# Nanobody substitutions against a Burkholderiales DSBA-like protein

The target is a DSBA-like thioredoxin domain-containing protein from Burkholderiales.

Target sequence: MTIEAFFDFVCPWCLIGKRNLQAAASRLAEARPDVSLKLLWRSHQLLPDTPVGGFDYQAFYLARLGSLDAIARRRAQVRQAGSAAGVNFNFERIALLPNTAAAHDLVAYAAGHGDEVQVAALIERLFCAYFMDGEDIGDFSVLERLGLDSGLDRQGLAEHLEASPGRHGGSVRQLPPAGYAISGVPCFVFNGTQALSGAHPPDTIFEAMLRSVRG

Starting nanobody, numbered sequentially along the chain: QVQLVESGGGLVQAGGSLRLSCAASESTVSINAMGWFRQAPGPEREFVATILIRLGSTYYRNSVKGRFTISRDNAKNTVYLQMNNMKPEDTAVYYCAAIRFGDKGSESFIMYWGQGTQVTVSS

This is the structural model for those sequences.
Amino acid sequence: MTIEAFFDFVCPWCLIGKRNLQAAASRLAEARPDVSLKLLWRSHQLLPDTPVGGFDYQAFYLARLGSLDAIARRRAQVRQAGSAAGVNFNFERIALLPNTAAAHDLVAYAAGHGDEVQVAALIERLFCAYFMDGEDIGDFSVLERLGLDSGLDRQGLAEHLEASPGRHGGSVRQLPPAGYAISGVPCFVFNGTQALSGAHPPDTIFEAMLRSVRG
Amino acid sequence: QVQLVESGGGLVQAGGSLRLSCAASESTVSINAMGWFRQAPGPEREFVATILIRLGSTYYRNSVKGRFTISRDNAKNTVYLQMNNMKPEDTAVYYCAAIRFGDKGSESFIMYWGQGTQVTVSS
Repeated sequence: MTIEAFFDFVCPWCLIGKRNLQAAASRLAEARPDVSLKLLWRSHQLLPDTPVGGFDYQAFYLARLGSLDAIARRRAQVRQAGSAAGVNFNFERIALLPNTAAAHDLVAYAAGHGDEVQVAALIERLFCAYFMDGEDIGDFSVLERLGLDSGLDRQGLAEHLEASPGRHGGSVRQLPPAGYAISGVPCFVFNGTQALSGAHPPDTIFEAMLRSVRG
Repeated sequence: QVQLVESGGGLVQAGGSLRLSCAASESTVSINAMGWFRQAPGPEREFVATILIRLGSTYYRNSVKGRFTISRDNAKNTVYLQMNNMKPEDTAVYYCAAIRFGDKGSESFIMYWGQGTQVTVSS
């Protein structure tokens, strides 16, 4: 069974969805050890016009949401959902809204040069660096450190980062299977045929996995 | 289409002042934020300052706080950057930028860029 997970790093629901997907995958491995599961991580950059070097985080969300109270309400909602998934967001530590193109390029590099465990670990490290530590994941020194911490080869990683198209910004959105339109993230596409949009609870994702196995 | 025209760049001695202006081709009512970015020799434009058009709130890169002031004149569809106590590291091409968000509930936005104005700070 193949699941394509569409995501962006600036989306807190994508981190929640990733944690819930992993919980559902663990349940599937226990319930159906005969089923091979392949996770494919698909880039869906939400804010492709973000300048290289980032944008002021508070200014962006104040302009987008209209008030400090609206920001606080959205953060409270996300924190409540995150707590259920074991995620503790530190929004107050975030100074810059990053262009995520280079982070996605790094994930694509890892997918070609590492195993699925290394790729999933790198994605987790990128999310946590941003949402927990408030690091600029558009910064190439940060990306290099996270790549090395995830077990990528130092020389190969340095060469990749030097050549990364994400140094100049741009838009990174991988195409969904034919006949699907991805309207938002996270989105999970099962065997290229069924889509589950949003950060659903692990039980809902697990039931979708079981339906895709039966066929 | 929004067009942005910068003016006020030039040569200044360290410790001096310059004022940049950015005029928008149409009313800023549809623009959510305007601001300034700069590019020294190198690949990146770095954020300098922004002003929220409706709310008037201002935000600055840490290295320019207390030295630079962004302001607006909505009647003239213009934002200004007052740059005081300038340093050689402020030497760059300064770009005016405007941001317009998409429809309510959309994650998308559009950046409009000016052509840039050179600012050079001599020691």

Every structure and outcome here comes from computation, and none from measurement.

## I99L/F109W

When I99L/F109W is applied, contact with the target should weaken sharply. Both positions lie in the binder's CDR3. Ile99 has no steady partner, while Phe109 rests against target Leu47, Asp49, Thr50 and Phe60. The variant has no reliable bound model. Tryptophan may be too bulky here, but the paired substitutions cannot be judged separately.

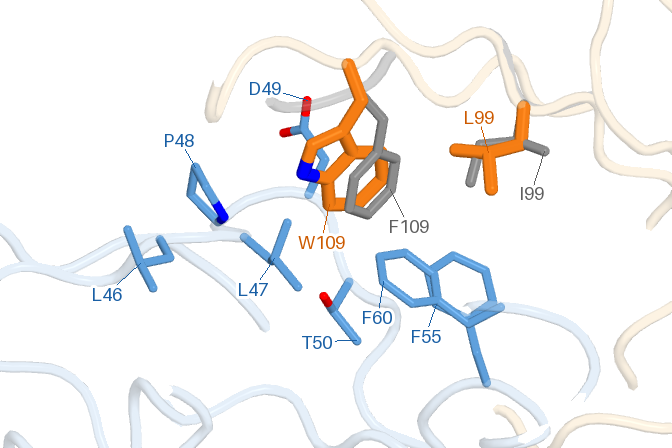
I99L/F109W near target Leu47, Asp49, Thr50 and Phe60, with old side chains gray, new ones orange and target residues blue. These views use one predicted model apiece and draw its polar contacts as dashes; the description keeps to bonds found in a majority of the models.

## F101W

The F101W variant's affinity is estimated to be far lower than that of the starting design. Phe101, in CDR3, lies against Phe60, Ala63 and Arg64 of a target helix. With tryptophan, the binder cannot be placed with confidence. The larger ring system probably overfills a space that suits a phenyl ring.

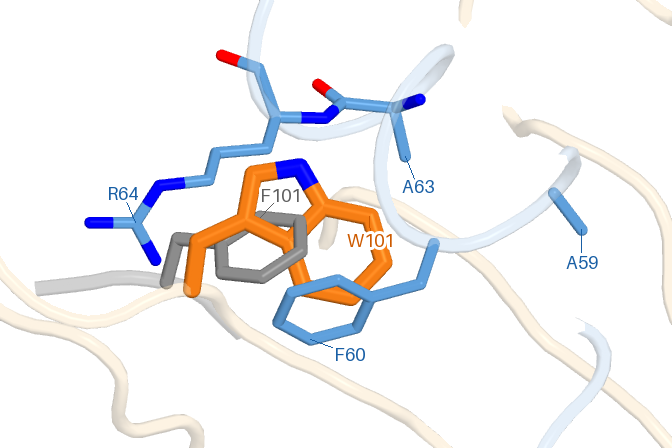
F101W, laid onto the earlier design's pose, beside target Phe60, Ala63 and Arg64.

## Y59D/F109M

My guess is that Y59D/F109M greatly weakens binding. The binder's Tyr59, in CDR2, covers target Asp56, Gln58 and Ala59, and no dependable pose emerges once it and Phe109 are replaced. Aspartate could repel target Asp56, and flexible methionine lacks the flat face of Phe109. Either might be responsible.

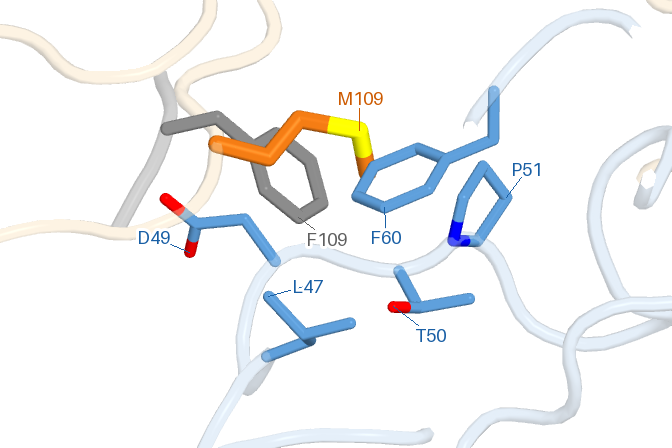
F109M, laid onto the earlier design's pose, near target Leu47, Asp49, Thr50 and Phe60.

## A33L

Engagement of the target by the A33L variant is predicted to intensify. Ala33, in CDR1, makes no lasting contact, whereas leucine reaches target Phe55, Ala59 and Ala63. The binder's Phe47 and Thr50 also settle against Phe55, although its Arg54 loses a hydrogen bond to the backbone of target Gly66.

The likely explanation is that leucine fills an empty space lined with nonpolar groups, burying more hydrophobic surface. A33L is carried forward.

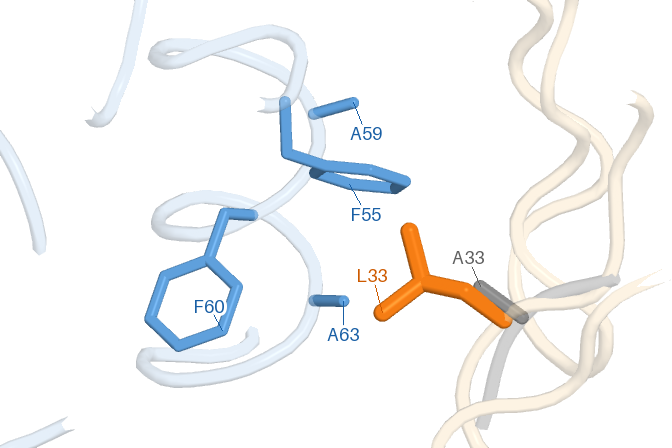
A33L beside target Phe55, Ala59, Phe60 and Ala63.

## L52Y

When L52Y is applied, contact with the target should become much weaker. Leu52, in CDR2, nestles against Ala59, Leu62 and Ala63 on the target helix. The tyrosine variant yields no trustworthy complex, perhaps because a long, rigid ring with a polar tip fits poorly on this compact hydrophobic patch.

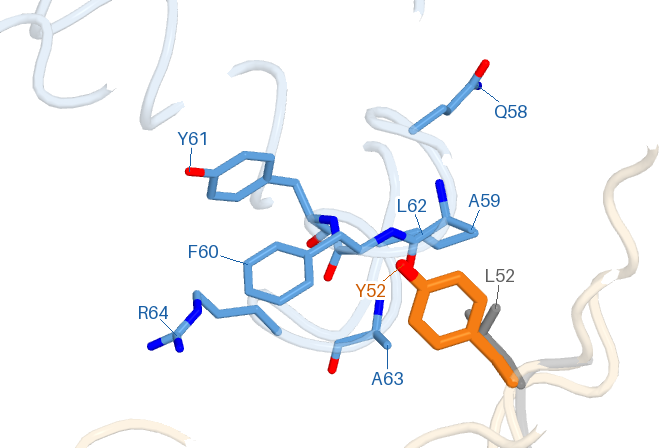
L52Y, laid onto the earlier design's pose, near target Ala59, Leu62 and Ala63.

## L55F/S57H

The L55F/S57H variant's affinity is estimated to be far below that of the best design so far. In CDR2, Leu55 leans on target Leu62, and Ser57 only grazes it. With both replaced, the binder's placement becomes uncertain. Two new rings may crowd Leu62, though their individual effects are unknown.

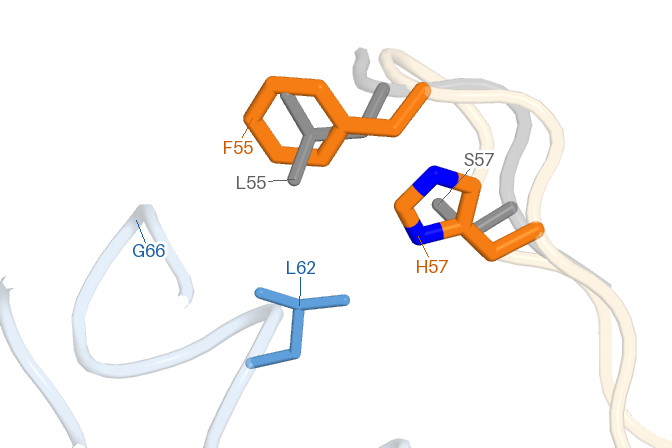
L55F/S57H near target Leu62 and Gly66.

## F109R

My guess is that F109R weakens binding severely. The contacts of the binder's Phe109 with target Leu47, Asp49, Thr50 and Phe60 give way to a model with no credible pose. Nearby Asp49 might seem to invite a positive charge, but the site appears to need the ring's nonpolar packing more. This single substitution shows that Phe109 matters in its own right.

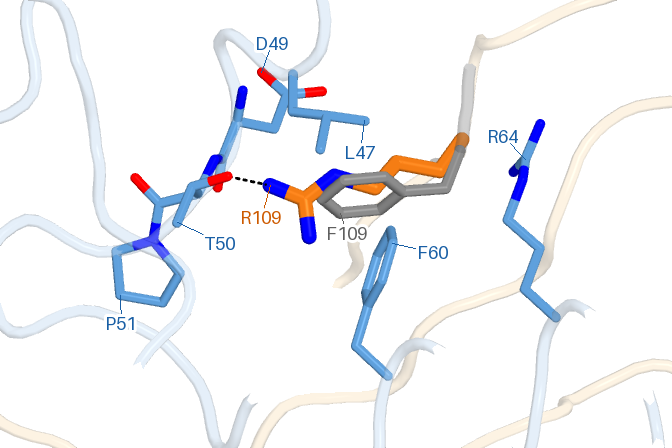
F109R near target Leu47, Asp49, Thr50 and Phe60.

## L52G

Engagement of the target by the L52G variant is predicted to wane steeply. Glycine removes the side chain that meets target Ala59, Leu62 and Ala63, and no convincing complex remains. It may also loosen CDR2. Taken with L52Y, this suggests that the position needs a medium-sized hydrophobic residue.

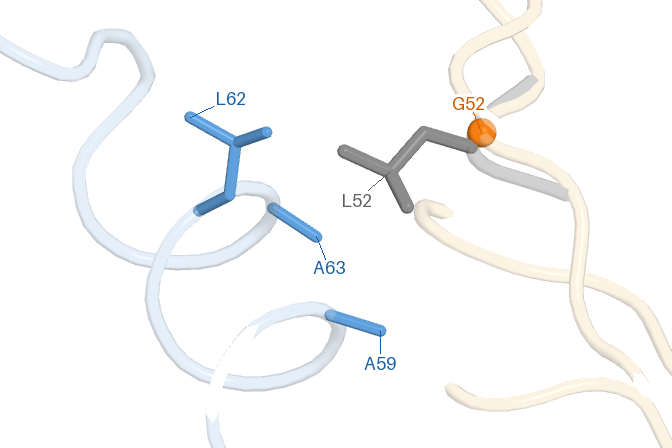
L52G, laid onto the earlier design's pose, beside target Ala59, Leu62 and Ala63.

## E107D

When E107D is applied, contact with the target should strengthen. In the best design so far, CDR3's Glu107 touches target Leu46 and forms a backbone hydrogen bond with Arg64. Aspartate keeps the charge but is one methylene shorter, and it only brushes target Leu47, Phe60 and Arg64. Elsewhere, the binder's Met111 gains a backbone hydrogen bond to target Asp49.

The contacts at position 107 do not explain the gain, though the shorter side chain may let the loop sit better. E107D is kept alongside A33L.

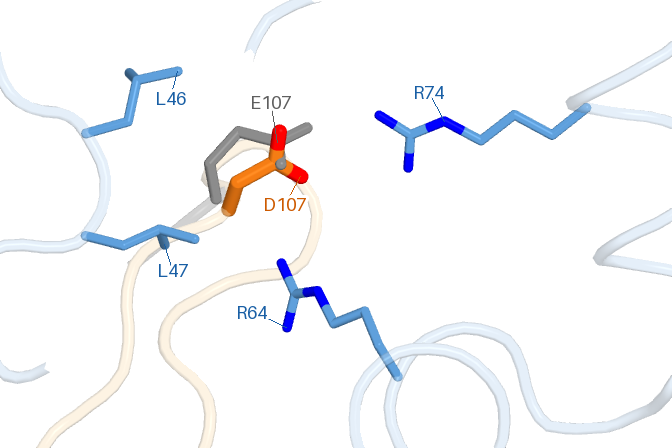
E107D near target Leu46, Leu47, Arg64 and Arg74.

## M111S

The M111S variant's affinity is estimated to be much lower than that of the best design so far. Besides its backbone bond to target Asp49, Met111 in CDR3 lies against target Pro51 and Phe55. The serine variant has no well-defined pose. Serine could in principle make the same backbone bond, so the loss of the long nonpolar side chain is the likelier cause.

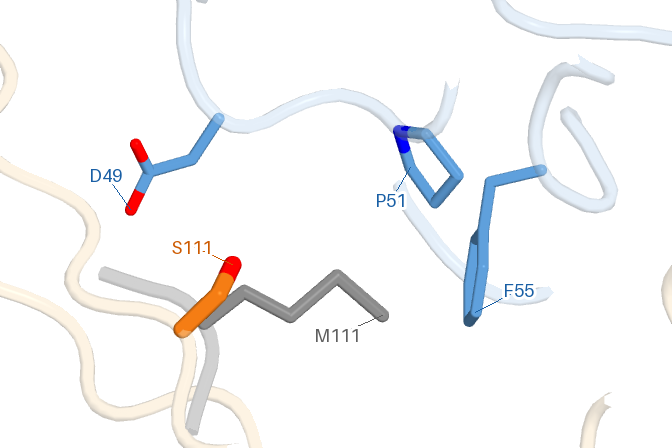
M111S beside target Asp49, Pro51 and Phe55.

## S106F

My guess is that S106F leaves binding about the same. Ser106, in CDR3, forms a backbone hydrogen bond with target Arg64. Phenylalanine preserves it and adds contacts with target Leu46 and Gly184. The position evidently has room for a ring, but extra contact need not mean a better design. Serine stays.

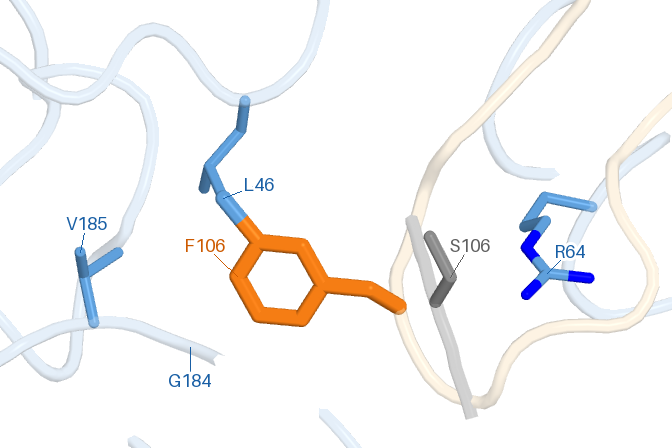
S106F near target Leu46, Arg64, Gly184 and Val185.

## Y59S

Engagement of the target by the Y59S variant is predicted to fall substantially. The binder's Tyr59 now spans target Asp56, Gln58, Ala59 and Leu62, while serine offers only a hydrogen bond to Asp56. Other contacts go too: binder Phe47 with target Phe55, Phe109 with target Thr50, and Met111's backbone bond to target Asp49. A small polar group seems a poor trade for a broad ring that may steady the whole interface.

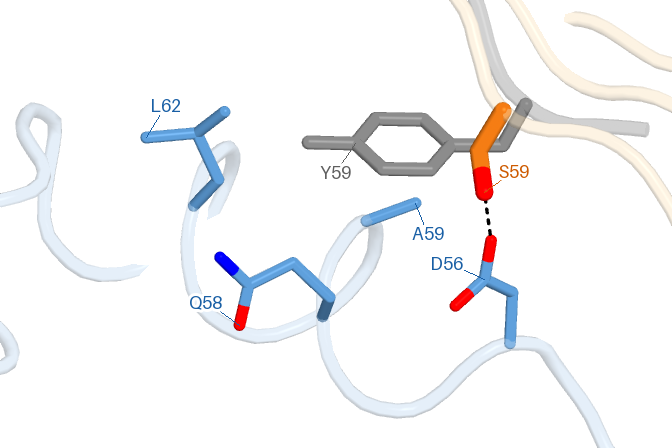
Y59S beside target Asp56, Gln58, Ala59 and Leu62.

## Y59H

When Y59H is applied, contact with the target should weaken considerably. Histidine retains the tyrosine's contacts with target Asp56, Gln58 and Ala59, but misses Leu62. Again, binder Phe47 leaves target Phe55, and Met111 loses its bond to target Asp49. A ring alone is apparently not enough, and tyrosine's greater size and less polar face may both count.

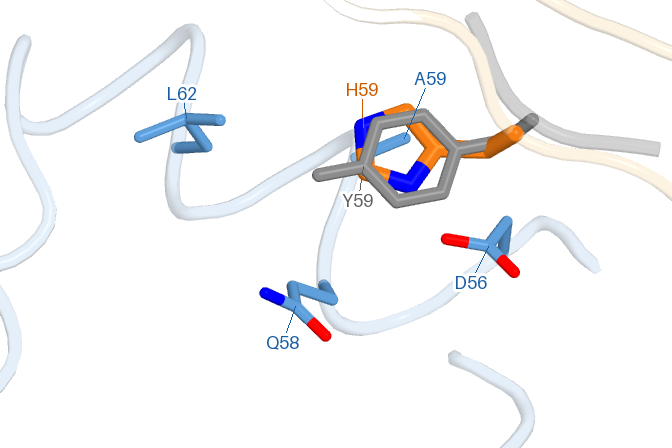
Y59H beside target Asp56, Gln58, Ala59 and Leu62.

## L52I/S57D

The L52I/S57D variant's affinity is estimated to be higher than that of the best design so far. In CDR2, isoleucine keeps leucine's contacts with target Leu62 and Ala63 but gives up Ala59. Asp57 rests firmly on target Leu62, which serine only skimmed.

Isoleucine preserves the size and hydrophobicity that tyrosine and glycine did not. Aspartate shows no salt bridge, so its charge has no evident role. Neither substitution can take the credit alone, and both are carried forward.

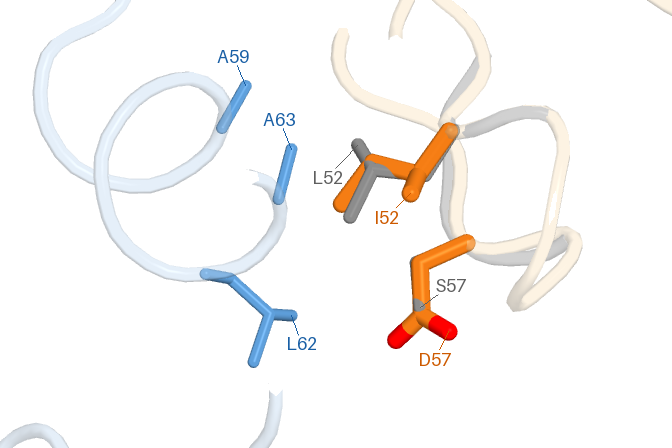
L52I/S57D near target Ala59, Leu62 and Ala63.

## G102L

My guess is that G102L strengthens binding. Gly102, in CDR3, has a backbone hydrogen bond with target Arg64, whereas leucine has no steady contact with the target. Instead, the binder's Lys104 gains a backbone bond to Arg64, Asp107 settles against target Phe60, and Arg54 recovers its bond to the backbone of target Gly66.

The benefit appears indirect. Replacing a flexible glycine narrows the shapes a loop can adopt, which may position its neighbors better. G102L is retained.

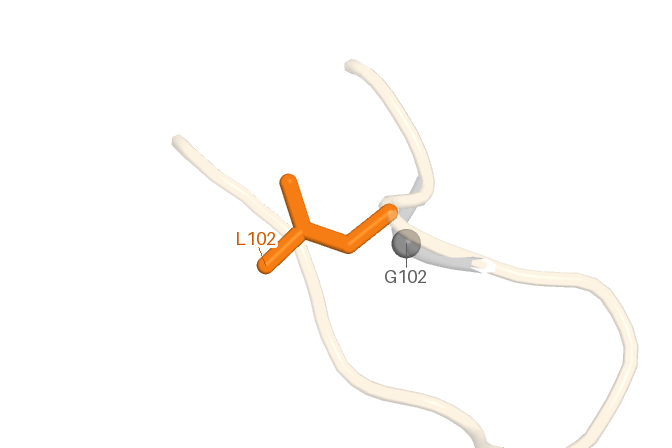
G102L in close-up, with no target residue near enough to be drawn.

## The resulting design

The best design overall carries A33L/L52I/S57D/G102L/E107D. It is predicted to bind far better than the starting nanobody, with a confidently modelled interface.

Final sequence: QVQLVESGGGLVQAGGSLRLSCAASESTVSINLMGWFRQAPGPEREFVATIIIRLGDTYYRNSVKGRFTISRDNAKNTVYLQMNNMKPEDTAVYYCAAIRFLDKGSDSFIMYWGQGTQVTVSS

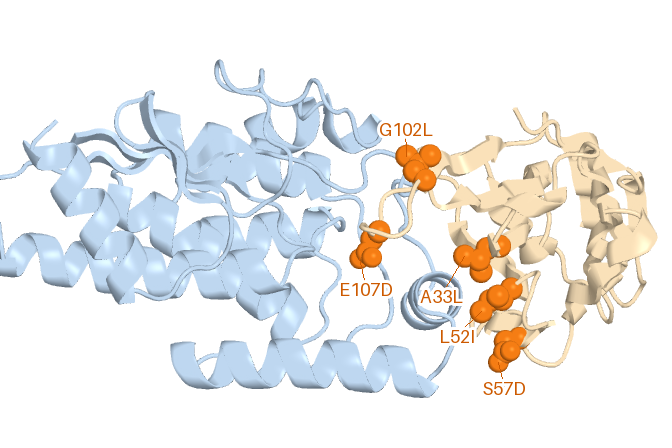
The final complex, with the target pale blue, the binder pale orange and side chains that differ from the start as orange spheres.

## What this target wants from a binder

The predictions favor close-fitting, mostly nonpolar side chains along the target's Gln58–Arg64 helix and the loop before it. On the binder, that means leucine at 33 to reach target Phe55, and a medium aliphatic residue at 52 against target Leu62 and Ala63. Tyr59, Phe101, Phe109 and Met111 are best preserved. Framework residues Phe37, Glu44, Phe47 and Trp113 also meet the target loop, though none was varied.

Polar contacts gather around target Arg64, which in the final model forms backbone hydrogen bonds with binder Lys104 and Ser106. Aspartate is favored at 107, where it ultimately makes salt bridges with target Arg64 and Arg74 and a hydrogen bond with target Tyr61. Leucine at 102 seems to help through loop shape, Asp57 is supported only together with Ile52, and position 106 tolerates a ring without gain.

The predictions argue against tyrosine or glycine at 52, serine or histidine at 59, tryptophan at 101, arginine at 109, serine at 111, and paired rings at 55 and 57. They favor filling unused nonpolar space and making modest adjustments, while keeping the size and character of side chains that already fit.